# Antibody design against a STAS domain-containing protein

Target sequence: MSLIFKGNVAHLVDQVTVEDAETLLEWLTQQPVGKVNLKKLEHLHAANLQVLMATCPKVTAWPANPDTRAWLDAALQQS

Starting Fv, numbered sequentially along each chain: VH: EVQLVESGGGLVQPGGSLRLSCAASGLTISDYTMRWVRQAPGKGLEWVSLINIHGGTHYADSVKGRFIISRHNSKNILYLQMNSLRAEDTAVYFCARGTRHLSFDVWGQGTAVTVSA VL: DIQLTQSPSFLSASVGDRVTITCRASQGVLSVLAWYQQKPGRAPKLLIYAASRLQSGVPSRFSGSGSGTVFTLTISSLQPEDFATYYCQQMLDYSATFGQGTKLEIK

Predicted structure:
């Protein structure tokens, strides 16, 4: 599974694709304080980036891949 | 009780400046994405600017480079610094709270800005 | 920018009528679509969020439906206080674009 929900944290794992966007959106908008863990994220489709930017969740862990991390830091304005 | 109250509107000449304030009570503005939305006389709603919970800011193309959104967290006040004002900036300006449900559930009453020579 | 087009722009209806207002997005916005009511000289009031969820305190005669690019607001039985201008709004991107509005008048 590309999305794993544990408590109030969504884990985005490996390839998070356009098909995941509605599920991620629905989950994050139901959380009082939504959190995301991106440690194992390898690829994120633009639709999911829009969801993350719109919902502004707290990032509990950034991608281990430095290029993915740099790109997401810039897009989410947390550096 | 949650409330937003705008102030600082008025009459200003083209090229002039104004700073709008939005005082919040019953909510902490740094917990929400806060926005300015304007409405020209007889026209629809137009977004202007936002500041998100991480402090990131975004602007409509029509105001980029001229307007600056900011907040003072301890005073719980949202600001809009409007510089190089033009006649087309004439509008009622609202502040609004963005929710986790991605909508604006709390709006102020608006403050009127008129830009004319 | 994501453009929202409402239809009709103007609607004349009687108390008790069922009315439907449509909002079309230039690209998909998932379910990130809200509806607002605005009366002259007043701030907008949130009616519907997430395309179909009714805001607390809003009468159940209001309903929303749709996803992706086409959305509707329905008022099942118009009341005198429902005559106002209605706006759709997307919030999927930071521009939070509004539709041009639909003015609903009595008669």
């Amino acid at each position: 599974m590309s999305l794993i929900f544990k408590g109030n944290v969504a884990h985005l794992v490996d390839q998070v694709t356009v098909e995941d966007a509605e599920t991620l959106l629905e989950w994050l908008t139901q959380q009082p304080v939504g959190k995301v863990n991106l440690k194992k994220l390898e690829h994120l489709h633009a639709a999911n980036l829009q969801v993350l930017m719109a919902t502004c969740p707290k990032v509990t862990a950034w991608p281990a891949n430095p290029d993915t991390r740099a790109w997401l830091d810039a897009a989410l304005q947390q550096s | 009780e949650v409330q937003l109250v705008e102030s600082g509107g008025g009459l200003v000449q083209p090229g002039g400046s104004l700073r709008l304030s939005c005082a919040a009570s019953g909510l902490t503005i740094s917990d929400y994405t806060m926005r300015w939305v304007r409405q020209a006389p007889g026209k629809g709603l137009e977004w202007v600017s936002l500041i998100n919970i991480h402090g990131g800011t975004h602007y409509a193309d029509s105001v980029k480079g001229r307007f600056i959104i900011s907040r003072h967290n301890s005073k719980n006040i949202l600001y809009l610094q409007m510089n190089s004002l033009r006649a087309e900036d004439t509008a009622v300006y609202f502040c609004a709270r963005g929710t986790r449900h991605l909508s604006f559930d709390v709006w102020g009453q608006g403050t009127a800005v008129t830009v004319s020579a | 920018d994501i453009q929202l087009t409402q239809s009709p722009s103007f609607l004349s209806a009687s108390v008790g009528d069922r009315v439907t207002i449509t909002c079309r997005a230039s690209q998909g916005v998932l379910s990130v679509l809200a509806w607002y009511q605005q009366k002259p000289g007043r701030a907008p009031k949130l009616l519907i969020y997430a395309a179909s969820r009714l805001q607390s305190g809003v009468p159940s005669r209001f309903s929303g439906s749709g996803s992706g690019t086409v959305f509707t607001l329905t008022i099942s039985s118009l009341q005198p206080e429902d005559f106002a201008t209605y706006y759709c709004q997307q919030m999927l991107d930071y521009s939070a674009t509004f539709g041009q509005g639909t003015k609903l008048e009595i008669k």

All structures and outcomes here are computed predictions, and none has been confirmed by experiment.

## Design 1

Q: Heavy Gly56, in CDR-H2, has no stable contact with the target. What does G56N do?

A: Predicted binding is about unchanged. The asparagine only grazes target Ser79, which apparently adds little. The starting sequence remains the best design so far.

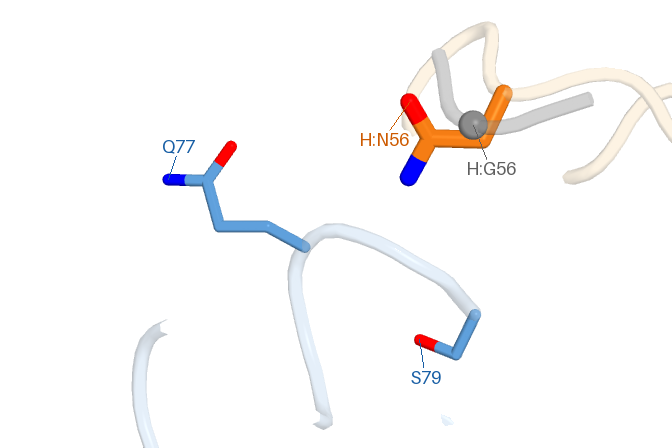
Heavy G56N near target Gln77 and Ser79, with the old side chain gray, the new one orange and target residues blue. Only one of the repeated predictions is pictured each time, with dashes for its possible hydrogen bonds; the text follows the consensus of the predictions, so the two can differ.

## Design 2

Q: Light Asp93, in CDR-L3, brushes target Gln50. What follows from D93G?

A: A predicted gain, and this becomes the best design so far. Gly93 forms a backbone-to-backbone hydrogen bond with target Gln50. Removing the side chain probably lets the loop bend closer to the target helix.

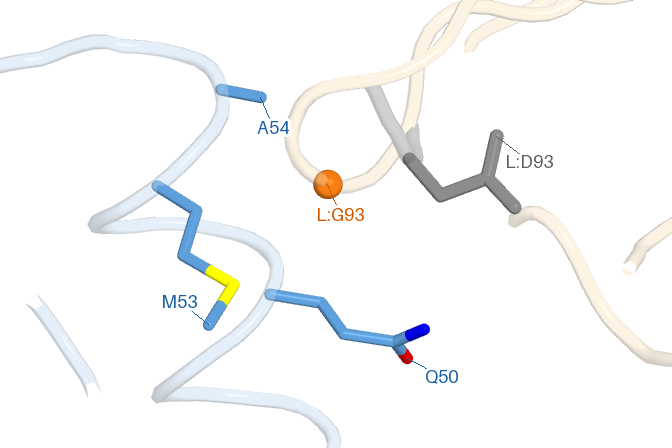
Light D93G with target Gln50, Met53 and Ala54.

## Design 3

Q: Heavy Leu102, in CDR-H3, rests against target Ala54 and Thr55. How does L102W fare?

A: Computed binding goes down sharply, and no reliable complex emerges. This helical patch seems to suit leucine's size and shape, so the much larger indole ring may not fit. Leucine stays.

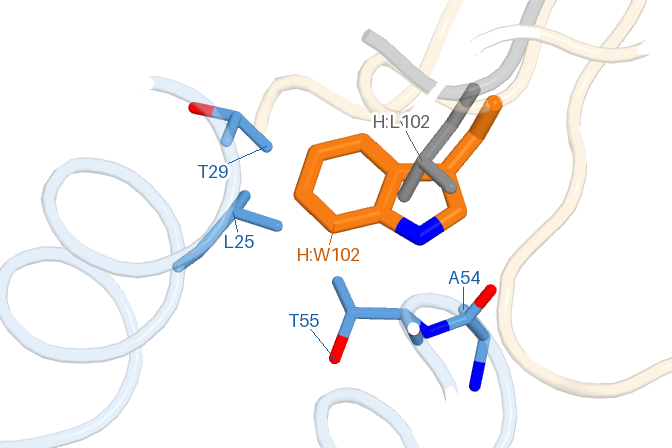
Heavy L102W overlaid on the earlier pose, with target Leu25, Thr29, Ala54 and Thr55.

## Design 4

Q: Heavy Thr33 grazes target Cys56, and heavy His58 has no steady partner. Light Val32 lies against target Leu25, while light Tyr94 packs on target Met53 and hydrogen-bonds to the Leu76 backbone. What about heavy T33S/H58N with light V32P/Y94G?

A: The predicted effect is strongly negative, and the set is dropped. The binder has no dependable placement. Losing the tyrosine ring or constraining CDR-L1 with proline could be responsible, but the substitutions are not tested separately.

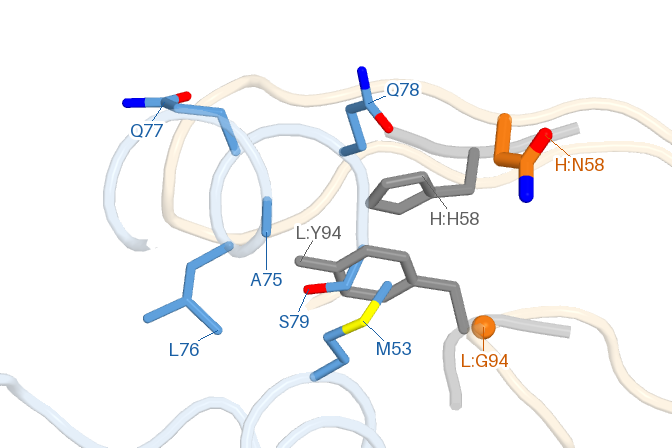
Light Y94G and heavy H58N with target Met53 and Ala75 through Ser79.

## Design 5

Q: Heavy Asn52 contacts target Cys56, and heavy Leu102 covers target Ala54 and Thr55. Light Leu30 sits on target Ala21, Glu22 and Leu25, and light Leu92 on target Gln50 and Val51. What comes of heavy N52Y/L102M with light L30E/L92S?

A: A large predicted loss, with the binding arrangement left uncertain. Both light-chain leucines become polar, and the new glutamate would sit near target Glu22. Weaker hydrophobic packing and charge repulsion are plausible causes, though the heavy substitutions may contribute too. None is kept.

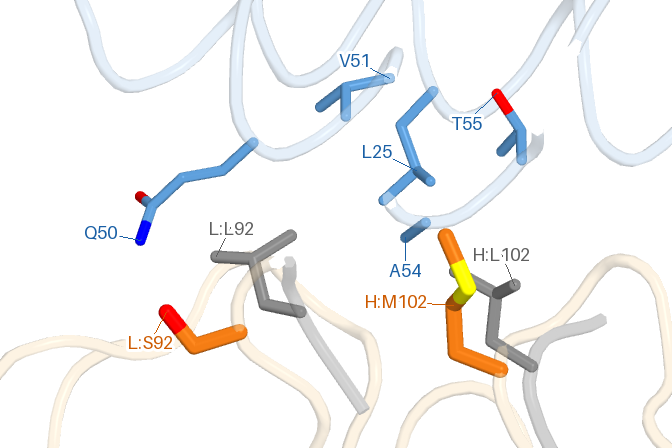
Heavy L102M and light L92S overlaid on the earlier pose, with target Leu25, Gln50, Val51, Ala54 and Thr55.

## Design 6

Q: Heavy Thr33, in CDR-H1, and heavy His101, in CDR-H3, lightly touch target Cys56 and Thr29, respectively. What is the effect of T33V/H101Y?

A: Computed binding goes down, so the pair is set aside. Neither new residue holds a contact, and heavy His54 loses its packing on target Cys56. Even marginal residues may help position neighboring loops.

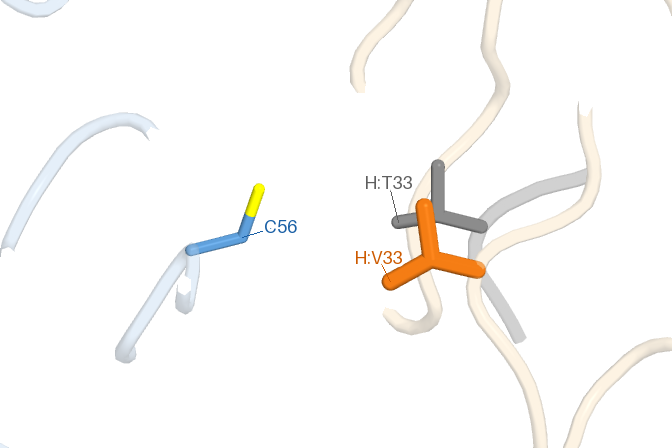
Heavy T33V with target Cys56.

## Design 7

Q: Light Leu30 covers target Ala21, Glu22 and Leu25, and light Ser31 skims Glu22. Light Gly93 bonds to the target Gln50 backbone, while light Tyr94 meets target Met53 and Leu76. How does L30N/S31N/G93S/Y94F compare?

A: It brings a steep predicted loss and is discarded. With no trustworthy pose, the cause is open. Candidates include a polar amide replacing leucine, a side chain crowding position 93, and removal of the tyrosine hydroxyl.

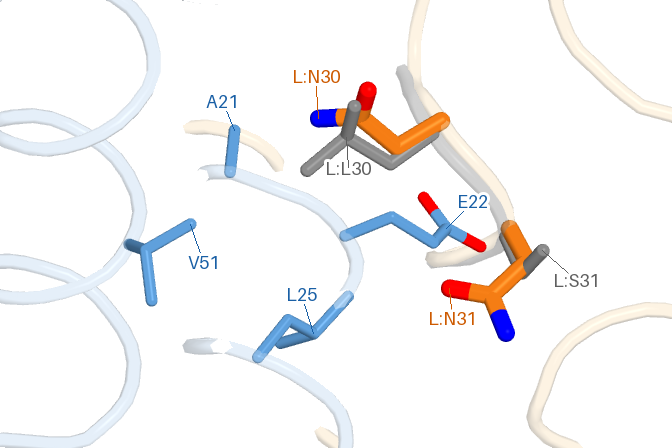
Light L30N/S31N overlaid on the earlier pose, with target Ala21, Glu22, Leu25 and Val51.

## Design 8

Q: Heavy Phe104, in CDR-H3, makes no lasting target contact. What happens with F104L?

A: The predicted effect is positive, making this the best design so far. Leu104 also stays off the target, but heavy His58 now packs against target Gln78. The smaller side chain may shift how the loops settle, although the contacts do not show how.

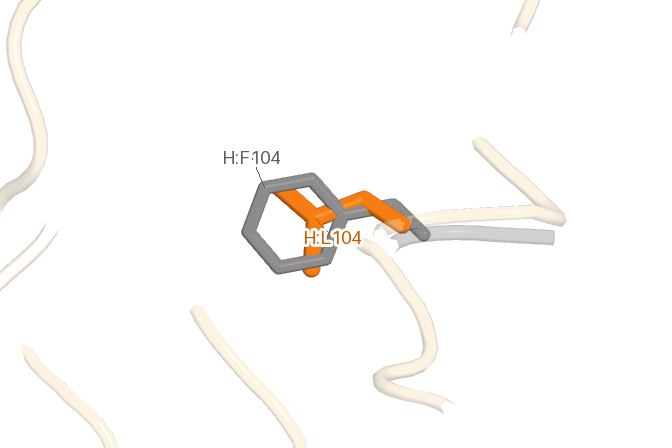
Heavy F104L, with no target residue close enough to draw.

## Design 9

Q: In CDR-H2, heavy Asn52 leans on target Cys56, heavy Thr57 grazes target Gln78, and heavy Tyr59 has no regular partner. Heavy Leu102 meets target Ala54 and Thr55. What does N52R/T57Y/Y59Q/L102V give?

A: Computed binding goes far down, and the complex cannot be placed with confidence. Arginine may crowd target Cys56, or valine may be too short to replace leucine. The best design so far stands.

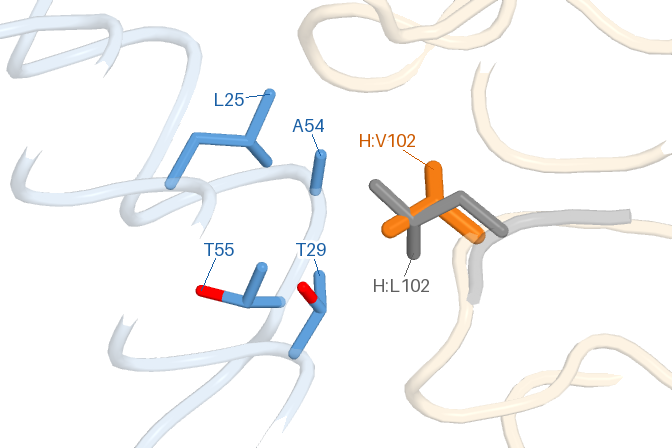
Heavy L102V with target Leu25, Thr29, Ala54 and Thr55.

## Design 10

Q: Light Gly93 shares a backbone hydrogen bond with target Gln50. What does adding a methyl group through G93A do?

A: The predicted effect is negative, so glycine stays. Ala93 merely brushes target Gln50, without the hydrogen bond. Light Leu30 gains packing on target Glu22, but heavy His58 and Leu102 lose theirs on target Gln78 and Thr55, respectively. As with aspartate, a side chain here seems to hinder the backbone's approach.

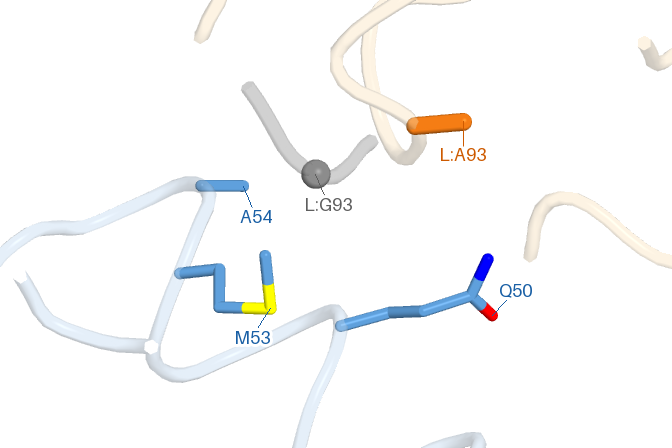
Light G93A with target Gln50, Met53 and Ala54.

## Design 11

Q: Light Ser31 now hydrogen-bonds to target Glu22, and light Leu92 nestles against target Gln50 and Val51. What results from S31Q/L92W?

A: A heavy predicted loss rules out the pair, and no convincing pose remains. Both side chains grow, so tryptophan could crowd the target helix or glutamine could disrupt the bond to Glu22.

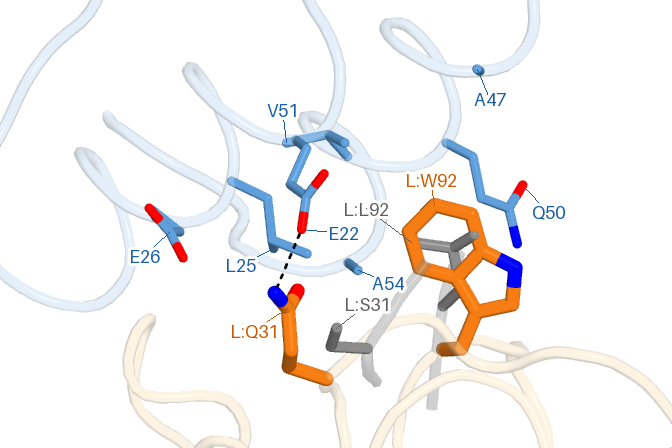
Light L92W/S31Q with target Glu22, Leu25, Glu26, Ala47, Gln50, Val51 and Ala54.

## Design 12

Q: Heavy Ile53 and Gly56 lightly touch target Cys56 and Gln78, respectively. Heavy Thr99 and light Ala96 have no consistent contacts. How does heavy I53P/G56N/T99S with light A96G fare?

A: Computed binding goes up, and the whole set carries forward. Pro53 packs on target Cys56, while Asn56 lies against target Gln77 and hydrogen-bonds to its backbone. Ser99 and Gly96 remain out of contact, but heavy His101 gains a hydrogen bond to the target Thr29 backbone. Proline may steady CDR-H2 in a useful shape. G56N alone was neutral earlier, and no single substitution can be credited here.

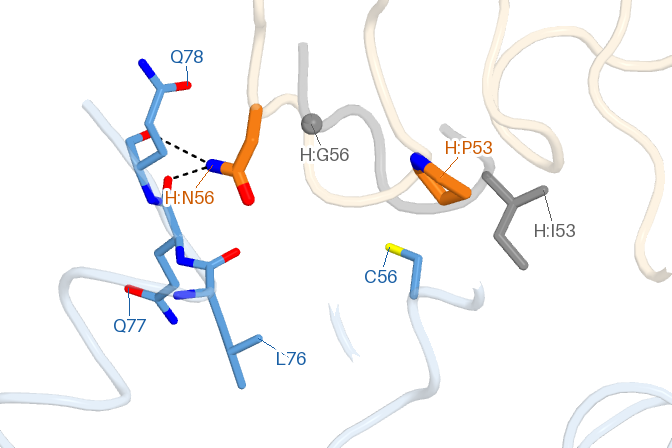
Heavy G56N/I53P with target Cys56, Leu76, Gln77 and Gln78.

## Design 13

Q: Heavy Thr57 makes glancing contact with target Gln78. What about T57H?

A: The predicted effect is essentially neutral, and threonine is retained. His57 finds no stable partner, and heavy His101 loses its bond to target Thr29. Neither contact appears to be essential.

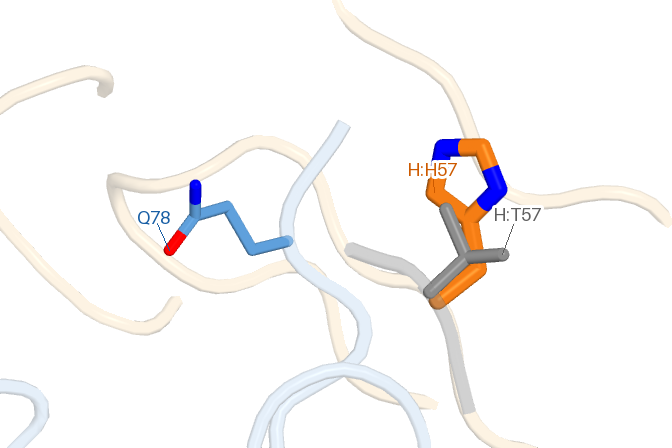
Heavy T57H with target Gln78.

## Design 14

Q: Heavy Asn52 sits against target Cys56. Light Tyr94 packs on target Met53 and hydrogen-bonds to the Leu76 backbone. What follows from heavy N52P with light Y94Q?

A: The result is a predicted loss, and neither is adopted. Gln94 still reaches target Met53 but lacks the hydrogen bond. Pro52 only skims target Cys56, heavy Pro53 and His54 lose their packing there, and heavy Asn56 loses its packing on target Gln77. Adjacent prolines may distort CDR-H2, and glutamine may lack tyrosine's reach.

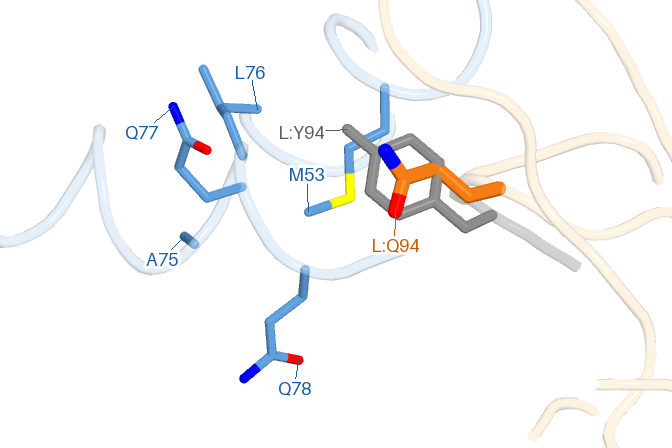
Light Y94Q with target Met53 and Ala75 through Gln78.

## Design 15

Q: Light Leu30 covers target Ala21, Glu22 and Leu25, with light Ser31 grazing the latter two. Light Leu92 meets target Gln50 and Val51, and light Gly93 bonds to the Gln50 backbone. What does L30K/S31G/L92V/G93Y do?

A: The predicted effect is severely negative, with no credible placement, and the set is dropped. Lysine could in principle pair with target Glu22, but any benefit may be outweighed by replacing both leucines and adding bulk at position 93.

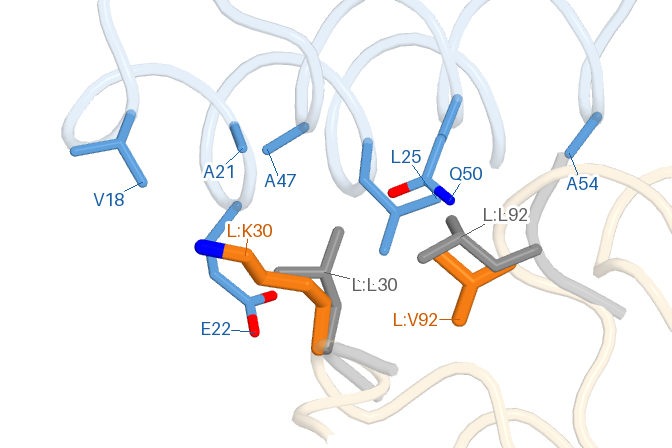
Light L30K/L92V overlaid on the earlier pose, with target Val18, Ala21, Glu22, Leu25, Ala47, Gln50 and Ala54.

## Design 16

Q: Heavy His58 now only brushes target Gln78, and light Ser31 skims target Glu22 and Leu25. What comes of heavy H58S with light S31T?

A: A predicted gain, and both are kept. Ser58 grazes target Ser79, Thr31 lightly touches target Leu25, and heavy Asn56 stops packing on target Gln77. These contacts do not explain the improvement.

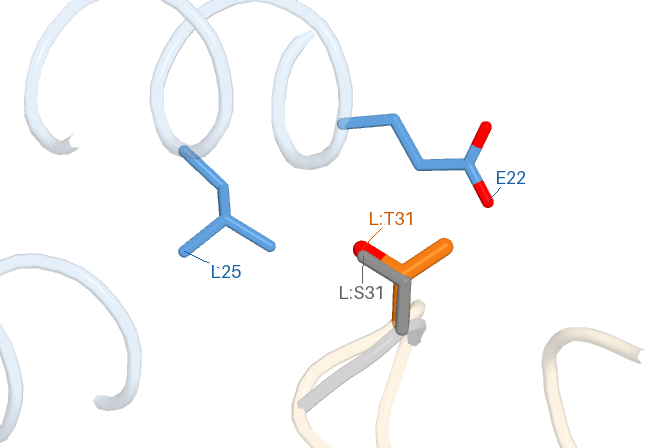
Light S31T with target Glu22 and Leu25.

## What the predictions favor

Design 16 is the best overall, with a large predicted gain over the start and a confidently modelled interface. It carries heavy I53P/G56N/H58S/T99S/F104L and light S31T/D93G/A96G.

Final sequence: VH: EVQLVESGGGLVQPGGSLRLSCAASGLTISDYTMRWVRQAPGKGLEWVSLINPHGNTSYADSVKGRFIISRHNSKNILYLQMNSLRAEDTAVYFCARGSRHLSLDVWGQGTAVTVSA VL: DIQLTQSPSFLSASVGDRVTITCRASQGVLTVLAWYQQKPGRAPKLLIYAASRLQSGVPSRFSGSGSGTVFTLTISSLQPEDFATYYCQQMLGYSGTFGQGTKLEIK

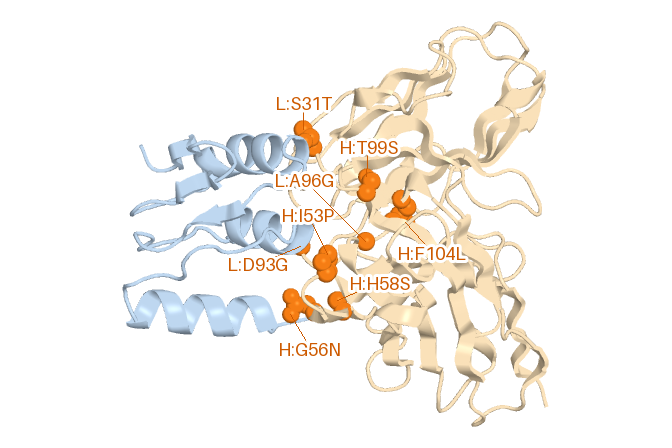
The final complex, with the target pale blue, the binder pale orange and side chains that differ from the start as orange spheres.

The predictions favor medium-sized hydrophobic side chains against the target's helices. Heavy Leu102 covers target Thr29, Ala54 and Thr55. Light Leu30 covers target Ala21, Glu22 and Leu25, with light Val32 also on Leu25, and light Leu92 covers target Gln50 and Val51. Every design replacing one of these shows a large predicted loss, although only heavy L102W is tested alone.

Target backbone provides the hydrogen-bond partners. Light position 93 favors glycine, which bonds to target Gln50. Light position 94 appears to suit tyrosine, which packs on target Met53, Leu76 and Gln78 and bonds to the Leu76 backbone. Heavy Asn52, Pro53 and His54 gather around target Cys56, with His54 also bonding to the target Pro57 backbone.

The modelled results argue against tryptophan at heavy 102 and even a small side chain at light 93. Less directly, they discourage polar replacements for the contact leucines and arginine, tyrosine or proline at heavy 52. They favor preserving these contacts while exploring peripheral positions, such as heavy 104, where a substitution can bring a predicted gain without touching the target.